Nanobody substitutions against an archaeal plasmid stabilization protein

A lone arginine stands among the lysines, glutamates and largely nonpolar residues of this site, which spans helices, strands and a loop of a plasmid stabilization protein from a Candidatus Diapherotrites archaeon.

Target: MVYEIEYSSRARRELKKLDKSIAMQVLKGVEKIAEKPFLAKPLSNVFKNKRSEHTGKYRVVFSIKGNTIIIAKIEHRKKAYRKP

Starting nanobody: QVQLVESGGGSVQAGGSLRLSCAASGYTYFIYTVGWFRQAPGKEREGVAALRTVSGRTYYADSVKGRFTVSLDNAKNTVYLQMNSLKPEDTALYYCAASDNLLLSLASLSKAAYWGQGTQVTVSA

Modelled complex:
Amino acid sequence: MVYEIEYSSRARRELKKLDKSIAMQVLKGVEKIAEKPFLAKPLSNVFKNKRSEHTGKYRVVFSIKGNTIIIAKIEHRKKAYRKP
Amino acid sequence: QVQLVESGGGSVQAGGSLRLSCAASGYTYFIYTVGWFRQAPGKEREGVAALRTVSGRTYYADSVKGRFTVSLDNAKNTVYLQMNSLKPEDTALYYCAASDNLLLSLASLSKAAYWGQGTQVTVSA
């Protein structure tokens, strides 16, 4: 089954802030999600209906509703900023 | 925020070829699906061809497979429709369409946010 993608207002704003090469990497990850969304891990035991996928330094958080995937947010992975 | 301008339409005899162009301007790297529609007088608008801008994957209506090719030149922000072996049935107003959603079918591209004004293609017998 192939899903269509919709972006939330937040995800659109986040994409607009990325430089072109990073945005292309993120969008390649989004196409991977659209083809096989269940390969992505659930976000947590609390938010089981949301999933995440890494694309480079960024995490894509999404949910599945019928034949549509809703991209909820795109955020920088925080490992580089955990140390004071 | 995206503007689409078609060109390349005209008159041609059956069996001939035309190449349509669709120049995009504005914030085009947010466009994930582009494509071509056509509408003949008295008929519903129908999807002809579409391309996903990131993967390059293409989709065609059965009526044009093997004759039409959609392509993208990222350097020029221009989408092309190469139309070969043209038939009188291909006579229509051809529209460029673009979406900031990842639309994975010709039918769903009808929901595109951005449309050109159209370019006429006339194929005489």

All structures and binding effects here are predictions from modelled interfaces, not measurements. Numbering is sequential along each chain, without an antibody scheme. Substitutions are always in the nanobody, and each mutant is built on and compared with the reference, the best design so far.

What does R52Y/S55N do in CDR2, where R52 grazes target E31 and E35 and S55 hydrogen-bonds to E31? The calculation disfavors it. No reliable pose emerges, but removing a positive charge and a hydrogen-bonding serine beside acidic residues is a plausible cost.

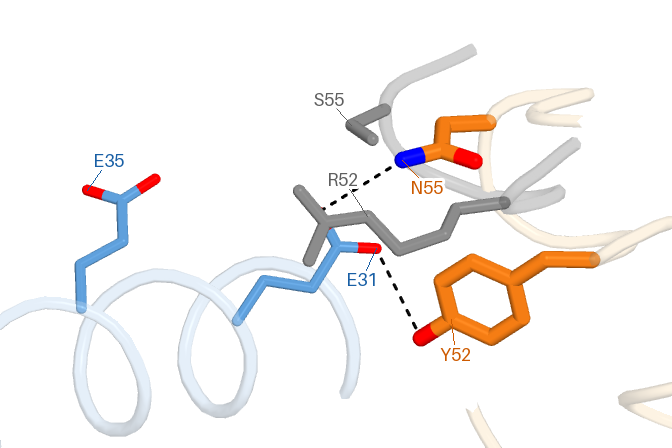
R52Y/S55N near target E31 and E35, with old side chains gray, new ones orange and target residues blue. Only one of the repeated predictions is pictured each time, with dashes for its possible hydrogen bonds; some don't hold up in repeat predictions, and the text doesn't count them.

How does N101I/S108Y fare in CDR3, replacing hydrogen-bond partners of target R12 and E4, respectively? It is predicted to destabilize the complex. The pose is uncertain, so contacts cannot explain the result.

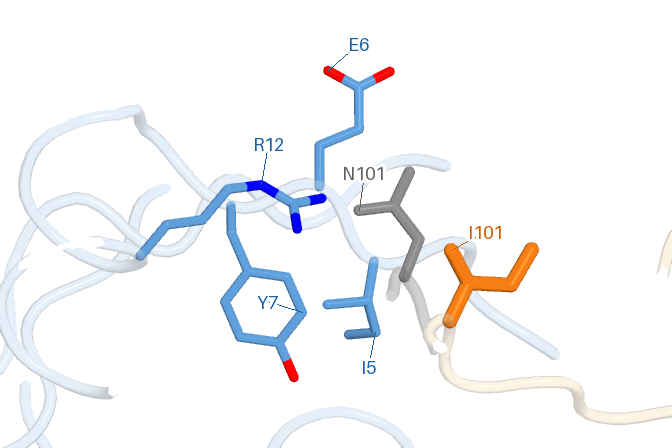
N101I with target I5, E6, Y7 and R12.

What about R57N/N101L, where R57 forms a salt bridge with target E35 and N101 hydrogen-bonds to R12? The calculation favors this mutant, which becomes the reference. N57 only brushes target E31, while L101 packs against Y7 and R12. In CDR1, Y29 gains a backbone hydrogen bond to target K20, and Y32 settles against K20 and M24. The added packing may outweigh the lost polar links, which include D100 to target R12 and S108 to target E4.

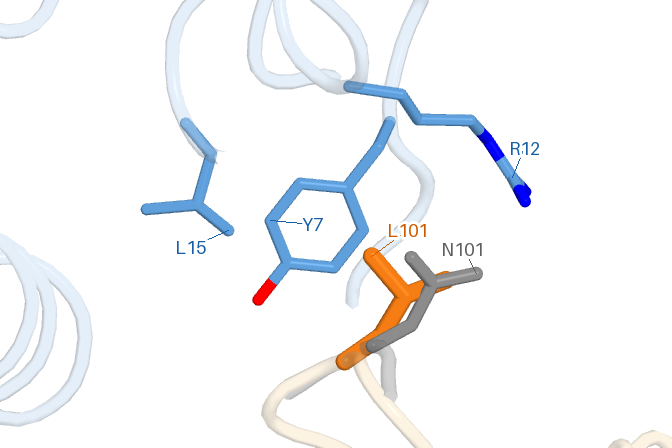
N101L with target Y7, R12 and L15, the old binder overlaid on the new pose.

How does F30Y/L102M compare, with F30 skimming target K16, L18 and K20, and L102 lying against L27, V30 and E31 while its backbone bonds to Y7? It is predicted to stabilize the complex and is carried forward. Both positions keep their contacts, and N57 gains a hydrogen bond to target E31. Flexible methionine may fit the helix better, though neither substitution is tested alone.

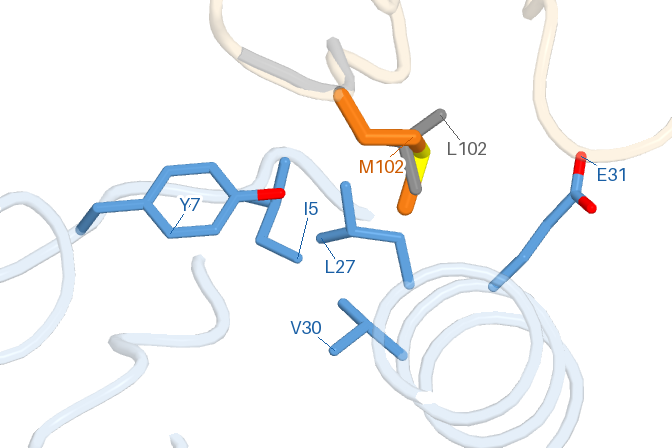
L102M with target I5, Y7, L27, V30 and E31.

What follows from Y29E/V54Y, given that Y29 packs against and hydrogen-bonds to target K20, and V54 rests on M24, L27 and K28? The calculation strongly disfavors it. Y54 adds a hydrogen bond to target E31, but E29 hardly reaches K20, and Y32 loses target M24. An opposite charge seems a poor replacement for a ring along the lysine, although Y54's bulk could also matter.

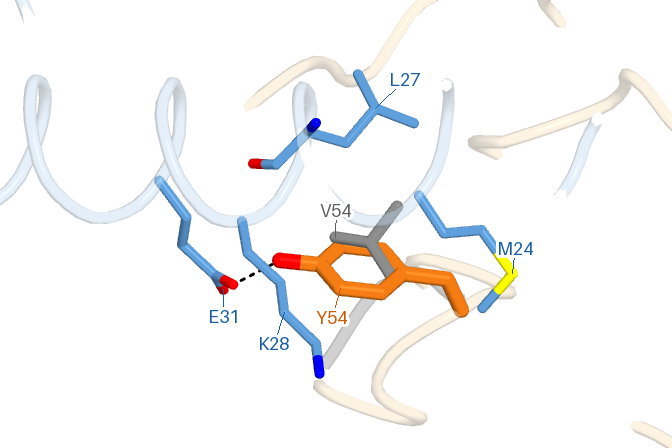
V54Y with target M24, L27, K28 and E31.

What happens with S105T/S108T, when S105 hydrogen-bonds to target E4 and S108 just grazes it? A large destabilization is predicted. Both threonines pack against E4 without hydrogen-bonding to it, and N57 loses its bond to target E31. The extra methyl groups may disturb the polar fit.

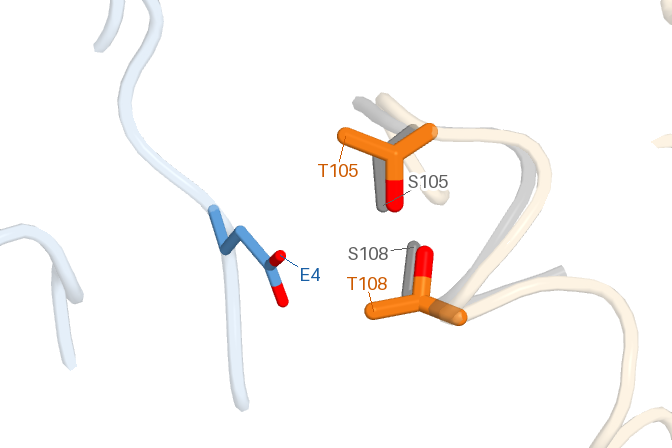
S105T/S108T beside target E4.

Where does Y32L/L103F lead, with Y32 spanning target K20, M24 and L27, and L103 lightly touching I5 and Y7? This mutant is heavily disfavored by the calculation. It has no dependable pose, though leucine may cover less of the helix than tyrosine does.

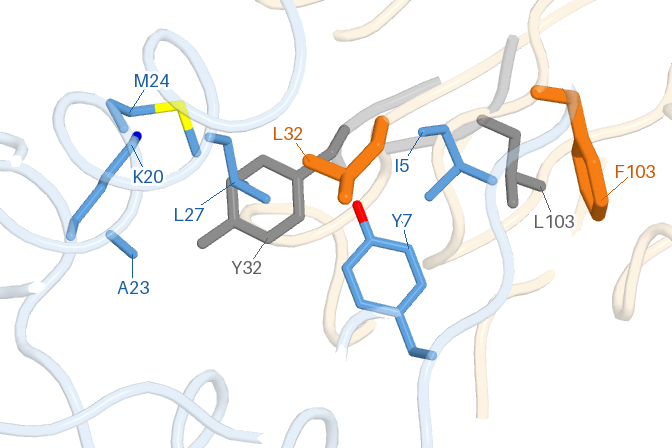
Y32L/L103F with target I5, Y7, K20, A23, M24 and L27.

What is the effect of Y29D/L101D, placing acids where the nanobody packs against target K20 and against Y7 and R12? It is predicted to destabilize the complex greatly. No trustworthy pose is found. Nearby positive charges may not repay the lost packing and the cost of stripping water from aspartates.

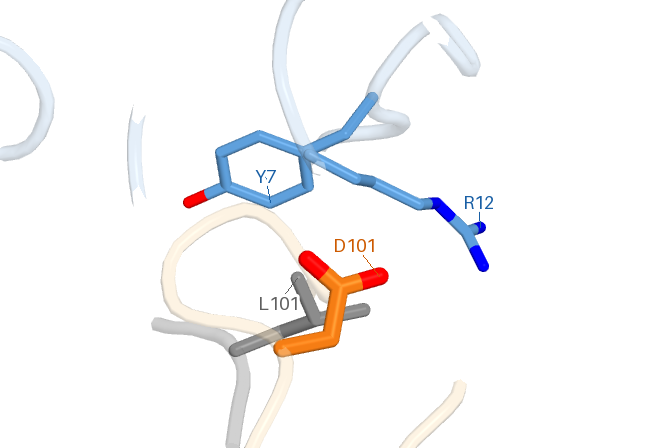
L101D with target Y7 and R12, the mutant overlaid on the reference pose.

And Y32D/L101I, changing the ring on target K20, M24 and L27 and the leucine on Y7 and R12? The calculation disfavors it by a wide margin. The pose is unresolved, but aspartate is an unlikely partner for methionine and leucine, and isoleucine's earlier branching could also hurt.

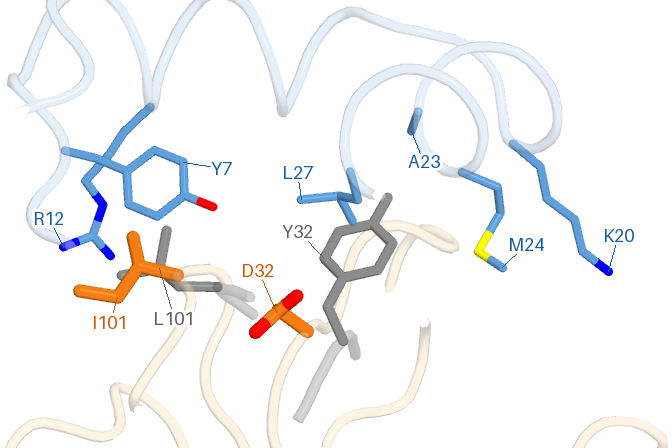
Y32D/L101I with target Y7, R12, K20, A23, M24 and L27.

How does Y29V/Y30F behave, with Y29 lying along target K20 and Y30 skimming K16, L18 and K20? The complex is predicted to be far less stable, and no clear pose results. Since an earlier reference carries F30, suspicion falls more on the short valine.

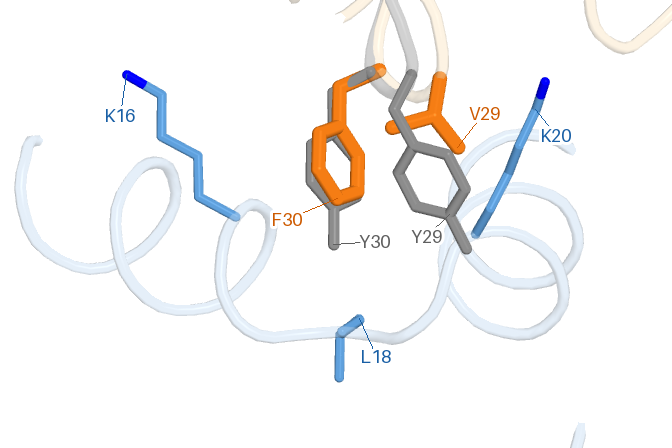
Y29V/Y30F with target K16, L18 and K20.

What comes of D100E/S108N, at positions that only graze target K16 and E4, respectively? It is disfavored by the calculation. E100 stays marginal and N108 gains a hydrogen bond to the backbone of target I5, so the contacts leave the result unexplained.

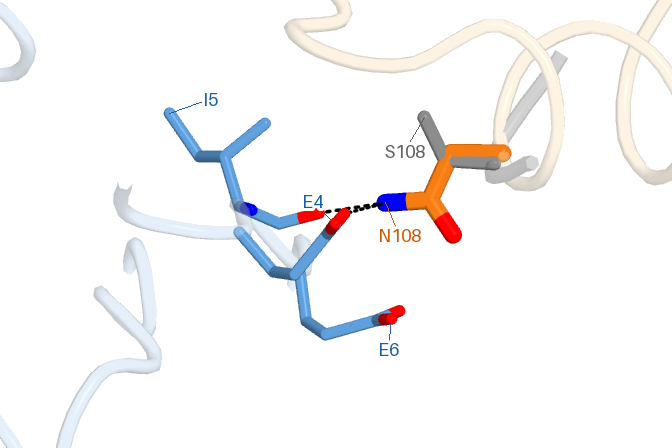
S108N with target E4, I5 and E6.

What does Y30I/L103Y change, where Y30 brushes target K16, L18 and K20, and L103 brushes I5 and Y7? Destabilization is predicted. I30 packs against target K20, A23 and M24, and Y103 against Y7. However, Y32 shifts from target M24 toward K28 and E31, while V54 and M102 both lose target L27. The new contacts may displace more useful ones.

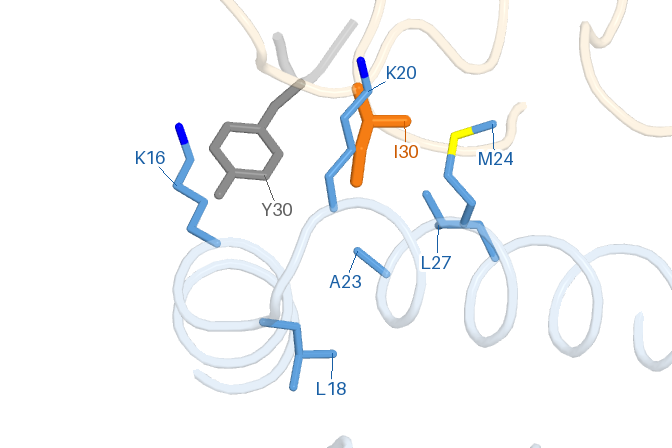
Y30I with target K16, L18, K20, A23, M24 and L27.

What of Y29L/L103P, replacing the ring on target K20 and the leucine at the edge of I5 and Y7? The calculation strongly disfavors this pair. No firm pose is available, but leucine lacks the ring, and proline could distort the backbone next to M102.

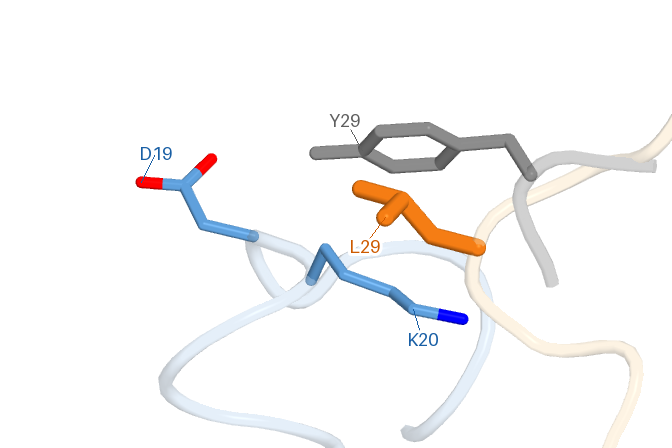
Y29L with target D19 and K20, the mutant overlaid on the reference pose.

How does L104M/S108R turn out, with L104 packed against target I5 and A34, and S108 scarcely touching E4? It is predicted to stabilize the complex and becomes the reference. M104 keeps its contacts and adds target V2 and E31. R108 lies against target E4 and E6, forming a salt bridge with E6 and a hydrogen bond to T68. Longer reach and a positive charge on this acidic strand may both contribute.

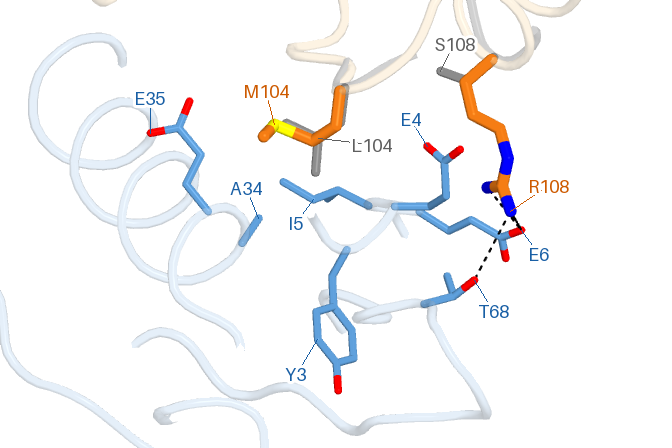
L104M/S108R with target Y3, E4, I5, E6, A34, E35 and T68.

What does the calculation make of Y29W/Y32R, with Y29 on target K20 and Y32 now on M24 and L27? The mutant is sharply disfavored. Its pose is uncertain, though tryptophan may be too large, and arginine brings positive charge to a nonpolar patch flanked by lysines.

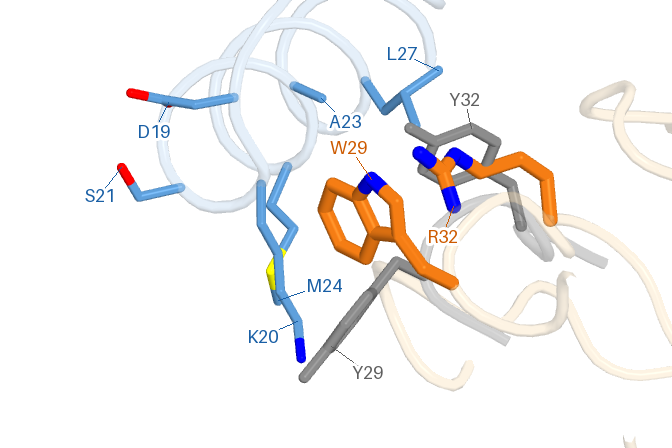
Y29W/Y32R with target D19, K20, S21, A23, M24 and L27.

How about I31Y/Y32I, where I31 makes no lasting target contact and Y32 covers target M24 and L27? A much less stable complex is predicted. Y31 finds no steady partner either, while I32 touches target Y7 and L27 but leaves M24. M104 also loses target I5. Nonpolar character alone seems insufficient at position 32.

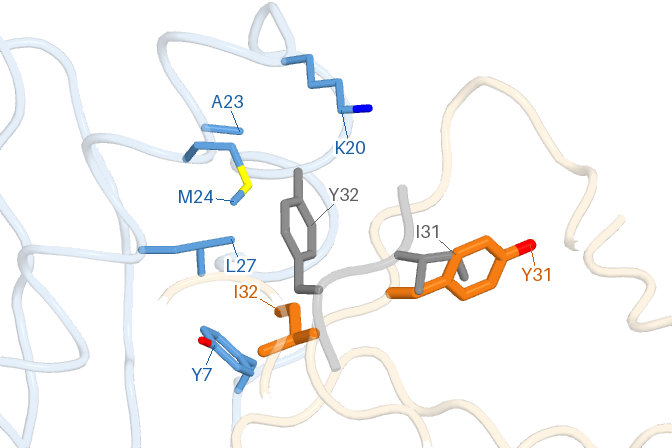
I31Y/Y32I with target Y7, K20, A23, M24 and L27.

What results from T53N/S105L, where T53 grazes target M24 and S105 hydrogen-bonds to E4? The calculation disfavors it strongly. N53 remains peripheral, L105 packs against target V2 and E4 without the hydrogen bond, and R108 sits near the like charge of target R12. As with threonine at 105, losing the bond to E4 is a likely cost.

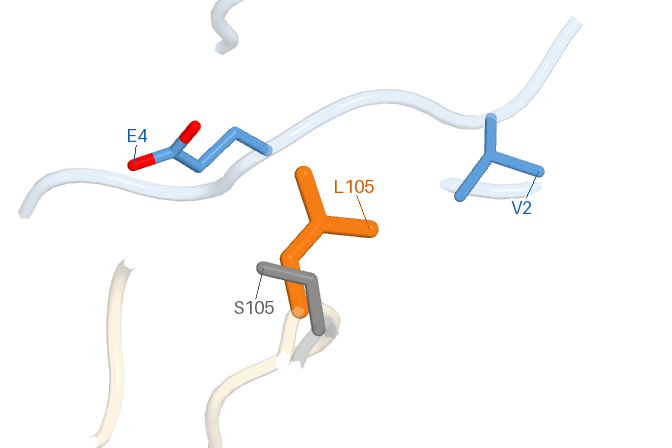
S105L with target V2 and E4.

The best design carries F30Y/R57N/N101L/L102M/L104M/S108R. It is strongly favored over the start by the calculation, and its interface is modelled with confidence.

Final nanobody: QVQLVESGGGSVQAGGSLRLSCAASGYTYYIYTVGWFRQAPGKEREGVAALRTVSGNTYYADSVKGRFTVSLDNAKNTVYLQMNSLKPEDTALYYCAASDLMLMSLARLSKAAYWGQGTQVTVSA

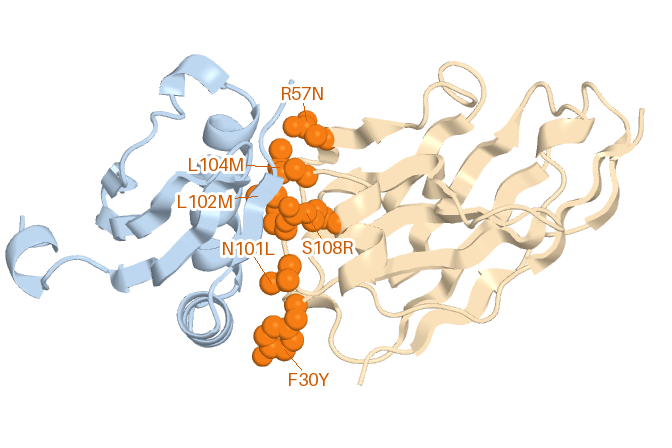
The final complex, with the target pale blue, the nanobody pale orange and side chains that differ from the start as orange spheres.

So what does this target want? The predictions favor a nonpolar CDR3 center: L101 on target Y7 and R12, M102 on target L27, V30 and E31 with a backbone bond to Y7, and M104 on target V2, I5, E31 and A34. They favor tyrosine at 29 along target K20 and at 32 over target M24 and L27, with compact V54 alongside. Polar and positive side chains meet the acids: R52, S55 and N57 face target E31 and E35, S105 bonds to target E4, and R108 pairs with target E6.

The predictions argue against replacing either of those tyrosines, putting acids at packing positions, enlarging S105, or gaining peripheral contacts at the expense of target M24 and L27. Because every mutant changes two positions, the preference at any single one remains an inference.